Antibody Fv designs against a Spirosoma acyl carrier protein

Target sequence: MQTVYTHLRYFLTRTFTLKSADIAPGEQLQRDLGLNEWEFLEVVVYLETLFGLTLPDDTLVPVLTVEQLCSLIVSHKPGGIVPLPLMNSRVAA

Starting Fv: VH: QVQLQQPGAELVKPGASVKMSCKASGYTVTDYAMTWVKQRPGQGLEWIGDIDFDNGVTNYNEKFKSKATLTVDTSSSTAYMQLRSLTSEDSAVYYCARNHEKGVFFSGGFDYWGQGTSVTVSS VL: DIVLTQSPVSLAVSLGQRATISCRASESVTRYSVAFLYWYQQKPGQAPKLLIYRGSELYSGIPARFSGSGSRTDFTLTIHPVEADDVATYYCQQSLVFPLTFGGGTKLEIK

Folding the sequences together gives this model.
């Protein structure tokens, strides 16, 4: 959870000009952080690529919070939360 | 004003290599990926691959992985594509194009295109 | 690879009338209601020009007589009213799944 949350906050602040203080676990990615659908998918794919998994499409809903997205990542990674080597380094380190 | 400048033509011999440039201007190049596209005369468009200007990471169409090498020189805002072991099947126009949306991962369609480099492979 | 099949291969339309071009994908190119489908216009001797992004969004500077619709596997480019300047080949392109792929093109002529 904390590892996923740390990477998520890093990506949001670097990519979308969000301030770290505004990224709280209870904030909805779209409603509260202001991401449109495209930007939301970029966040999802960033985490999927970093942790080597693909979330089922039916888990992607507009009301997801920061914490809920992190929980989805944790629950779909069978071996623990260790970032994969950057084999496709379009994702910023 | 976004511009992508490519040389107009290259005449090359079979078996040789050619390295062509795409010089970008009018935007922050490190915010975007650069795509390369092949179009043979009278035919459709084929995606060759793309490269991130910031870190040089590439994605290749498997069809072109043994044929093309994509590189960038961020200090000159220039992307390069080298084609090796040229045959008549490589005679085509080659475009560079910028992905539409600023982004790390989901670069959208291609909003600015170079005018293309016409490569002719002849004996 | 996702195959994009355009129809018709060519069409001739009178000035002022409607042109309809179809793009069918072998697999969905829509995820989370976001379409990864793009339309381009290419005139002879020129580079392609982006018309429509995300299936239905009009790119900046493109006339409103161009419109895109559809989702998942079935997409349509509509030109209404058709003008002489629209003589070109039109391509769809998907960006959801590597390798990125283009449709085979549809040639529009004025009859």
């Amino acid at each position: 959870m904390q590892t996923v949350y740390t990477h998520l906050r890093y990506f949001l602040t670097r990519t979308f000009t969000l301030k770290s203080a505004d990224i709280a676990p209870g904030e909805q990615l779209q409603r509260d952080l202001g991401l449109n659908e495209w930007e939301f998918l970029e966040v999802v794919v960033y985490l999927e690529t970093l942790f080597g998994l693909t979330l089922p499409d039916d888990t992607l809903v507009p009301v997801l919070t920061v914490e809920q997205l992190c929980s989805l990542i944790v629950s779909h990674k069978p071996g623990g939360i260790v970032p994969l080597p950057l084999m496709n380094s379009r994702v910023a380190a | 004003q976004v511009q992508l400048q490519q040389p107009g033509a290259e005449l090359v011999k079979p078996g040789a290599s050619v390295k062509m440039s795409c010089k970008a201007s009018g935007y922050t190049v490190t915010d975007y990926a650069m795509t390369w596209v092949k179009q043979r005369p009278g035919q459709g468009l084929e995606w060759i691959g793309d490269i991130d200007f910031d870190n040089g990471v590439t994605n290749y169409n498997e069809k072109f992985k043994s044929k093309a090498t994509l590189t960038v020189d961020t200090s000159s805002s220039t992307a390069y594509m080298q084609l090796r072991s040229l045959t008549s099947e490589d005679s085509a126009v080659y475009y560079c194009a910028r992905n539409h949306e600023k982004g790390v991962f989901f670069s959208g369609g291609f909003d600015y295109w170079g005018q293309g480099t016409s490569v002719t492979v002849s004996s | 690879d996702i195959v994009l099949t355009q129809s018709p291969v060519s069409l001739a339309v009178s000035l002022g009338q409607r042109a309809t071009i179809s793009c069918r994908a072998s697999e969905s190119v829509t995820r989370y209601s976001v379409a990864f489908l793009y339309w381009y216009q290419q005139k002879p001797g020129q580079a392609p020009k982006l018309l429509i992004y995300r299936g239905s969004e009009l790119y900046s500077g493109i006339p409103a007589r161009f419109s895109g619709s559809g989702s998942r596997t079935d997409f349509t480019l509509t030109i209404h009213p058709v003008e002489a300047d629209d003589v070109a080949t039109y391509y769809c392109q998907q960006s959801l799944v590597f390798p990125l792929t283009f449709g085979g093109g549809t040639k529009l002529e004025i009859k």

The starting Fv sat against a helical face of the acyl carrier protein, where hydrophobic Trp38, Leu41 and Val45 lay among acidic Glu37, Glu42, Glu48 and Asp57. It also reached a target loop around Asn88 and Arg90. None of these binders was made or assayed, and all structures and outcomes were computed.

Residues are numbered sequentially along each chain. Binder residues are marked heavy or light, and all others belong to the target. Each design was built on and compared with the incumbent, the best design up to that point.

Design 1. Light R31Y replaced a CDR-L1 arginine that formed salt bridges with Glu48 and Asp57, hydrogen-bonded to the Leu55 backbone and rested on Leu41. The variant's predicted binding was far weaker than the incumbent's, and it was dropped. It could not be placed reliably on the target. Losing a positive charge between two carboxylates was the likely cause.

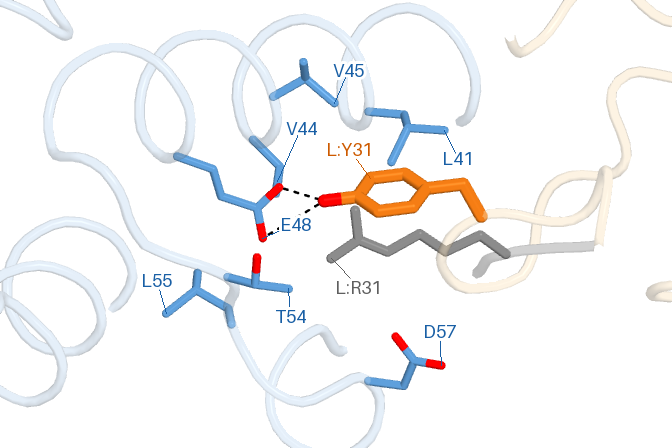
Light R31Y near Glu48, Leu55 and Asp57, with the old side chain gray, the new one orange and target residues blue. Here and below, any dashes link polar atoms that lie close in one sampled model; the discussion ignores those that don't recur across predictions.

Design 2. Light R54K changed a CDR-L2 arginine lying against Trp38. Set side by side, variant and incumbent were predicted to bind about equally, so the incumbent stayed. Lysine also lay against Trp38, suggesting that either long, basic side chain could cover the ring.

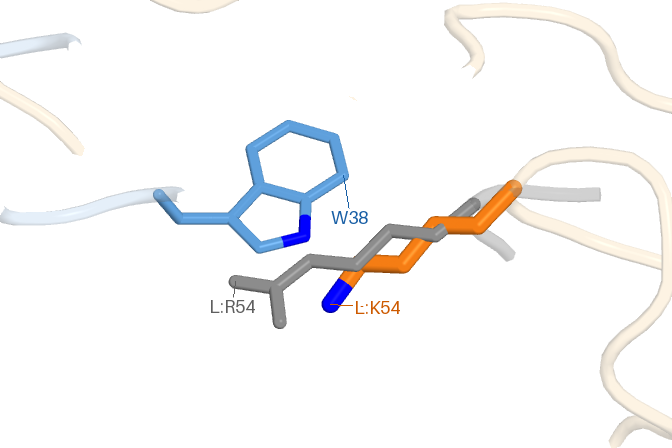
Light R54K beside Trp38.

Design 3. Heavy N55S, N59G and G108Y came together. Heavy Asn55 had no stable target contact, heavy Asn59 grazed Asn88 and Arg90, and heavy Gly108 grazed Trp38. The trio was predicted to bind far more loosely and was discarded. No dependable model of the complex emerged. A tyrosine in place of glycine may have distorted CDR-H3, but no single replacement could be blamed.

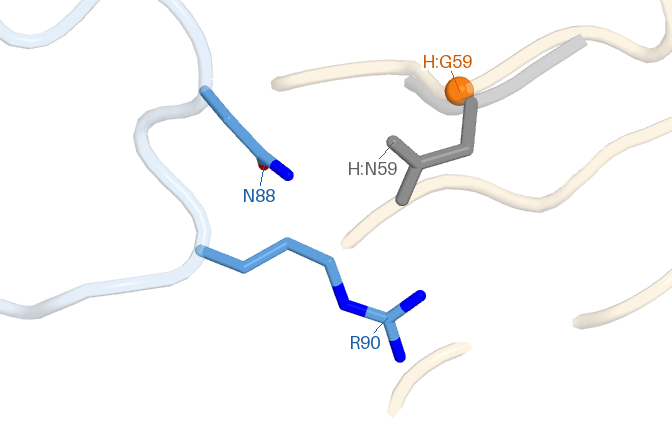
Heavy N59G near Asn88 and Arg90, with the variant laid onto the incumbent's pose.

Design 4. Light S33T added a methyl group to a CDR-L1 serine that just brushed Glu37. The computed outcome was a gain in binding, and this design became the incumbent. Threonine still only brushed Glu37, while heavy Val104 gained a backbone-to-backbone hydrogen bond with Arg90. The local contacts did not explain the gain, though the branched side chain may have steadied its loop.

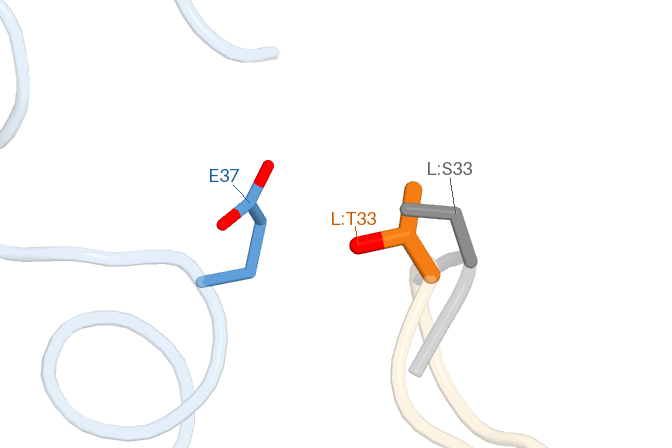
Light S33T beside Glu37.

Design 5. Heavy A33E replaced a CDR-H1 alanine in marginal contact with Arg90. Its modelled binding was on par with the incumbent's, and it was not kept. Glutamate packed against Arg90 and formed a salt bridge, but heavy Val104 lost its backbone bond to that residue. The two effects may have cancelled.

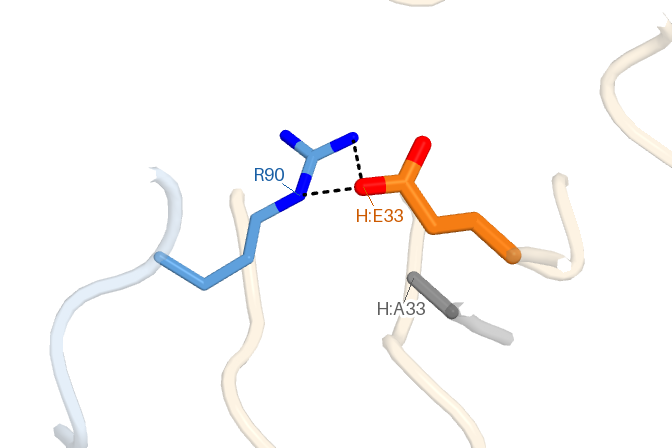
Heavy A33E beside Arg90.

Design 6. Light Y32L removed a CDR-L1 tyrosine that hydrogen-bonded to Gln30 and nestled among Glu37, Phe40, Leu60 and Val61. Against the incumbent, the variant was predicted to bind much more weakly and was dropped. Leucine touched Leu41, Asp57 and Leu60, and heavy Val104 gained a backbone bond to Arg90. These apparently could not replace the ring's broad packing and its hydroxyl bond.

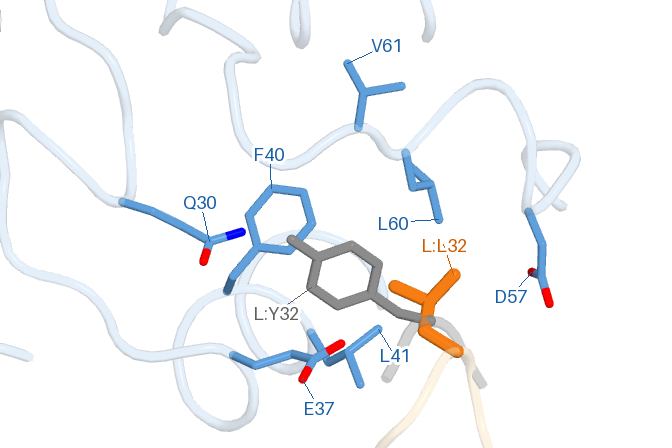
Light Y32L among Gln30, Glu37, Phe40, Leu41, Asp57, Leu60 and Val61.

Design 7. Heavy E101L, F105W and F106K altered CDR-H3. Heavy Glu101 skimmed Trp38, heavy Phe105 contacted Phe11, Val45, Tyr46, Thr49 and Ser89, and heavy Phe106 covered Trp38, Leu41, Glu42 and Val45. In predicted binding the variant was about indistinguishable from the incumbent, which stayed. The new leucine packed against Trp38, and tryptophan took over the patch vacated by heavy Phe106, leaving lysine barely reaching Arg90. That rearrangement probably compensated by keeping the hydrophobic face covered.

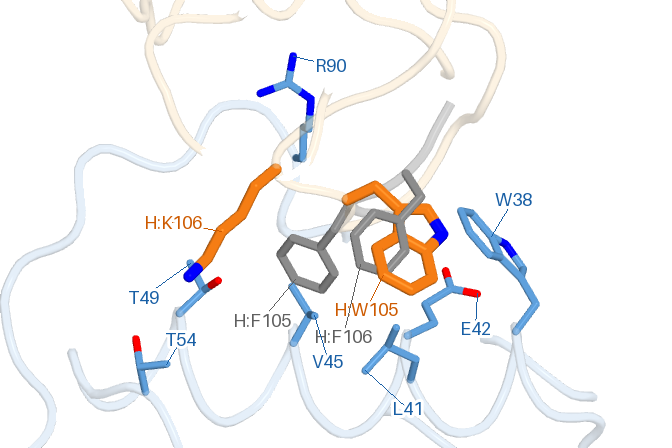
Heavy F105W and F106K near Trp38, Leu41, Glu42, Val45 and Arg90.

Design 8. Light V34I lengthened a CDR-L1 valine resting on Glu37, Trp38 and Leu41. The outcome was a predicted gain in binding, and the replacement was carried forward. Isoleucine met the same three residues, so its extra carbon probably filled the space more snugly.

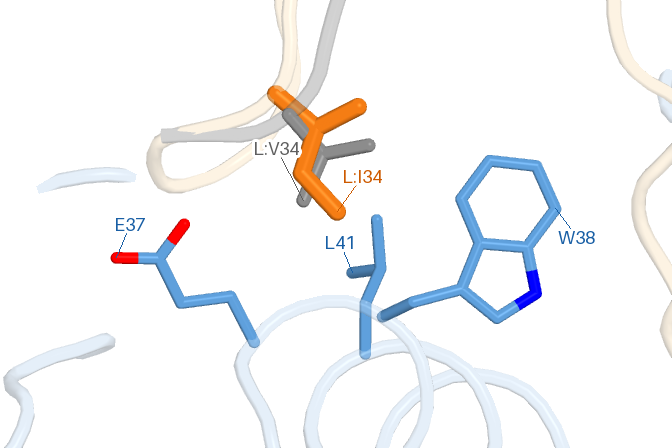
Light V34I against Glu37, Trp38 and Leu41.

Design 9. Heavy A33D replaced the alanine that grazed Arg90. The variant's expected binding roughly matched that of the incumbent, which was retained. Aspartate made no lasting target contact. Taken with design 5, this suggested that another negative charge here offered little.

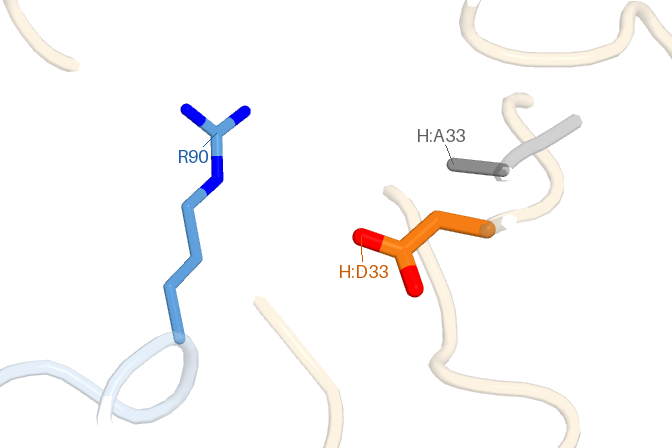
Heavy A33D near Arg90.

Design 10. Heavy F105I and F106L were combined with light L96F. Heavy Phe105 lay against Val45, Tyr46 and Ser89, heavy Phe106 covered Trp38, Leu41, Glu42 and Val45, and light Leu96 in CDR-L3 had no persistent contact. The variant was predicted to bind more tightly than the incumbent and took its place. Both heavy positions kept their partners, with heavy Ile105 also packing against Phe11, Glu42 and Val91, and heavy Leu106 against Asn88. Their backbones hydrogen-bonded to Arg90, which lost its salt bridge with heavy Asp50. Light Phe96 touched Met87 and made a backbone bond with Asn88. The smaller heavy side chains may have let the target loop settle closer, though this design alone could not apportion credit.

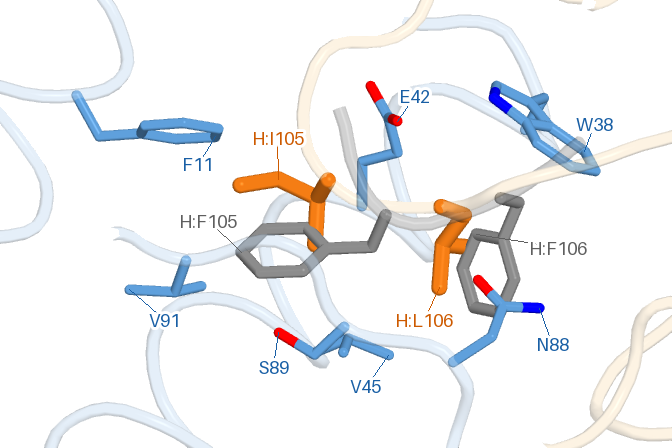
Heavy F105I and F106L among Phe11, Trp38, Glu42, Val45, Asn88, Ser89 and Val91.

Design 11. Heavy V57N replaced a CDR-H2 valine touching Ala92. Predicted binding was hard to distinguish from the incumbent's, so valine stayed. Asparagine held no contact, suggesting that this peripheral one mattered little.

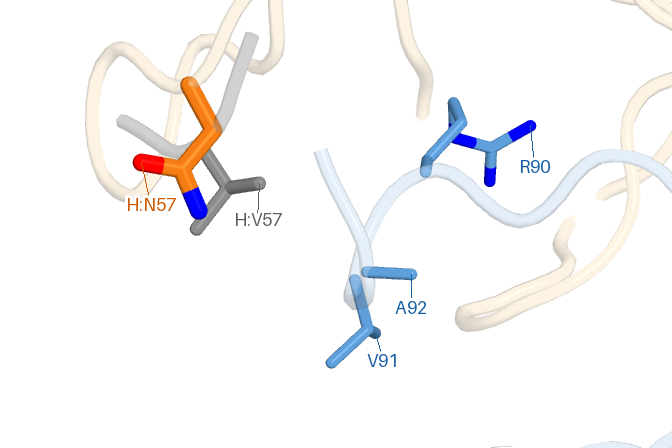
Heavy V57N near Arg90, Val91 and Ala92.

Design 12. Light F96L reverted the phenylalanine that contacted Met87 and the Asn88 backbone. The modelled outcome was no real change in binding, and the incumbent stood. Leucine lost both contacts, while heavy Asp50 regained its salt bridge with Arg90. The gain in design 10 therefore probably came mainly from the heavy replacements.

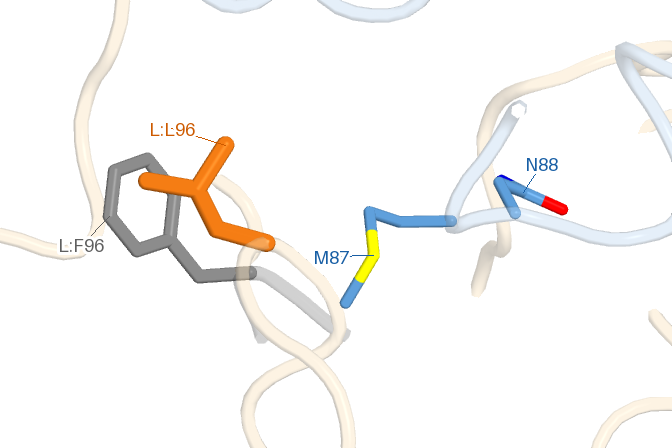
Light F96L beside Met87 and Asn88.

Design 13. Light I34Y put an aromatic ring where isoleucine met Glu37, Trp38 and Leu41. Its computed binding was far weaker than the incumbent's, and it was rejected. Tyrosine kept those partners and hydrogen-bonded to the Trp38 backbone, but light Tyr32 lost Pro62 and heavy Gly103 lost its backbone bond to Arg90. The ring was probably too bulky and displaced its surroundings.

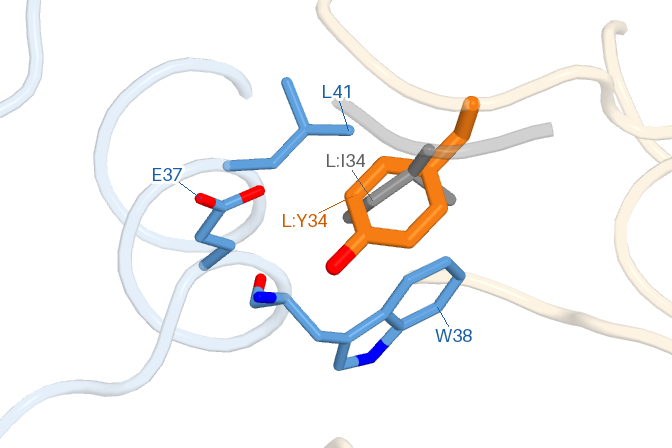
Light I34Y against Glu37, Trp38 and Leu41.

Design 14. Heavy L106F reverted a leucine that covered Trp38, Leu41, Glu42, Val45 and Asn88 and made backbone hydrogen bonds to Glu42 and Arg90. Versus the incumbent, the variant was predicted to bind more weakly, so leucine stayed. Phenylalanine kept the helical packing and traded Asn88 for Met87, but both backbone bonds disappeared, as did the one from heavy Gly103 to Arg90. Leucine apparently covered the patch while leaving room for these bonds.

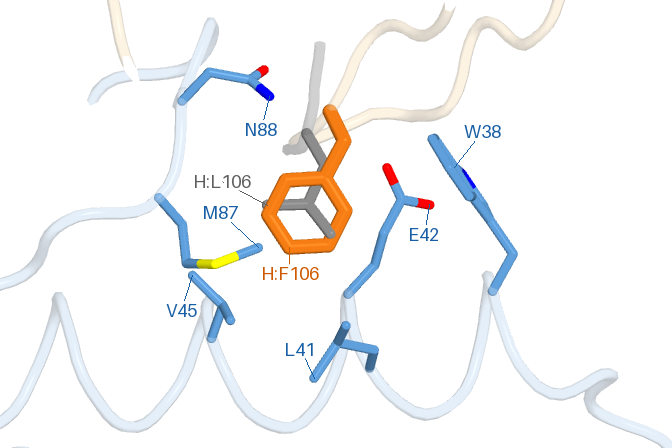
Heavy L106F among Trp38, Leu41, Glu42, Val45, Met87 and Asn88.

Design 15. Heavy V104Q replaced a CDR-H3 valine that leaned on Phe11 and bonded through its backbone to Glu42. The prediction put it about level with the incumbent, and it was not adopted. Glutamine only skimmed Thr15, Glu42 and Arg90, while light Arg31 regained Leu41. The valine's contacts seemed dispensable.

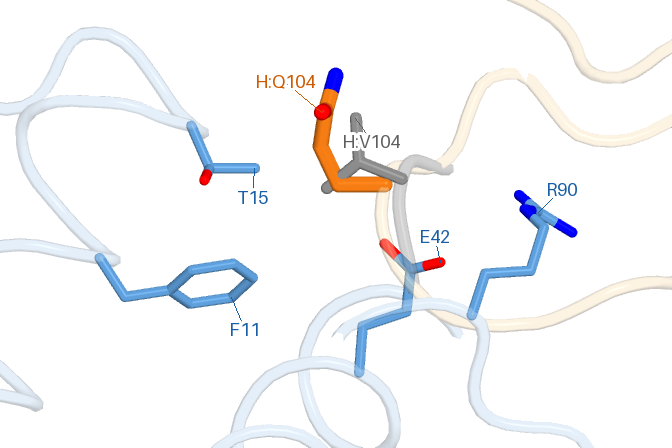
Heavy V104Q near Phe11, Thr15, Glu42 and Arg90.

Design 16. Light R31T removed the arginine that bridged Glu48 and Asp57, bonded to the Leu55 backbone and now touched Met87. The outcome was a large predicted loss of binding, and the incumbent remained. The variant had no reliable placement. As with tyrosine, a neutral side chain presumably could not satisfy the acidic pair.

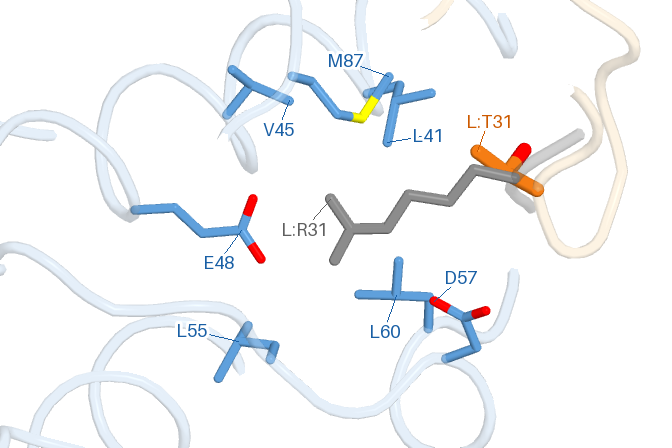
Light R31T near Glu48, Leu55, Asp57 and Met87, with the variant laid onto the incumbent's pose.

Design 17. Light Y32S shortened the tyrosine that bonded to Gln30 and contacted Glu37, Phe40, Leu60, Val61 and Pro62. Compared with the incumbent, the variant was predicted to bind more weakly and was set aside. Serine kept only Leu60 and added a backbone bond to Asp57, and heavy Ile105 lost Val91. Losing the ring again seemed costly, though the contacts did not explain why leucine had suffered more in its earlier background.

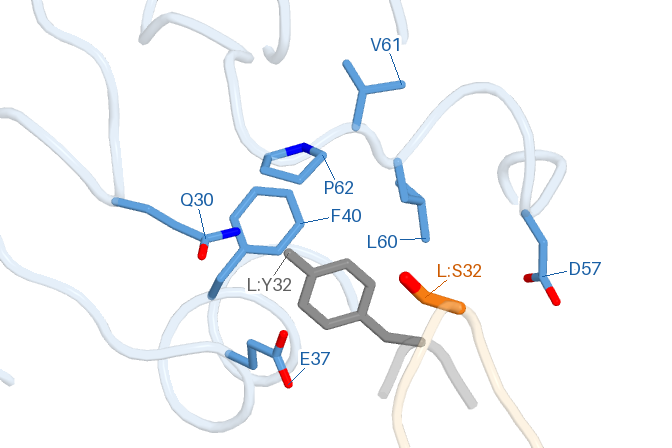
Light Y32S among Gln30, Glu37, Phe40, Asp57, Leu60, Val61 and Pro62.

The best design was design 10, carrying light S33T, V34I and L96F with heavy F105I and F106L. It was predicted to bind far better than the starting Fv, with a confidently modelled interface.

Final Fv: VH: QVQLQQPGAELVKPGASVKMSCKASGYTVTDYAMTWVKQRPGQGLEWIGDIDFDNGVTNYNEKFKSKATLTVDTSSSTAYMQLRSLTSEDSAVYYCARNHEKGVILSGGFDYWGQGTSVTVSS VL: DIVLTQSPVSLAVSLGQRATISCRASESVTRYTIAFLYWYQQKPGQAPKLLIYRGSELYSGIPARFSGSGSRTDFTLTIHPVEADDVATYYCQQSFVFPLTFGGGTKLEIK

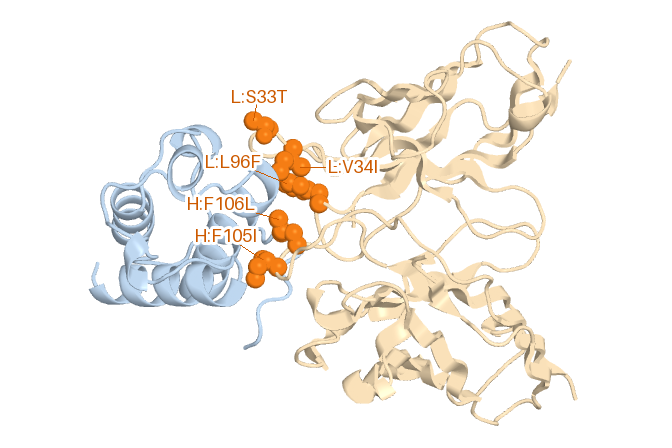
The final complex, with the target pale blue, the binder pale orange and side chains that differ from the start as orange spheres.

The predictions favored an interface carried by CDR-L1 and CDR-H3. In CDR-L1, they favored positively charged light Arg31 between Glu48 and Asp57, aromatic light Tyr32 reaching Gln30, and compact, branched light Thr33 and Ile34. In CDR-H3, they favored hydrophobic cover over Trp38, Leu41 and Val45, best supplied by heavy Leu106 alongside heavy Ile105, with the backbone free to bond to Glu42 and Arg90. The isoleucine's own share was never isolated.

The replacements tried at heavy 33, 57 and 104 and light 54 and 96 made little predicted difference, even when one added a salt bridge. The predictions disfavored neutral residues at light 31, loss of the ring at light 32, a bulky ring at light 34, phenylalanine at heavy 106, and the combination of heavy N55S, N59G and G108Y.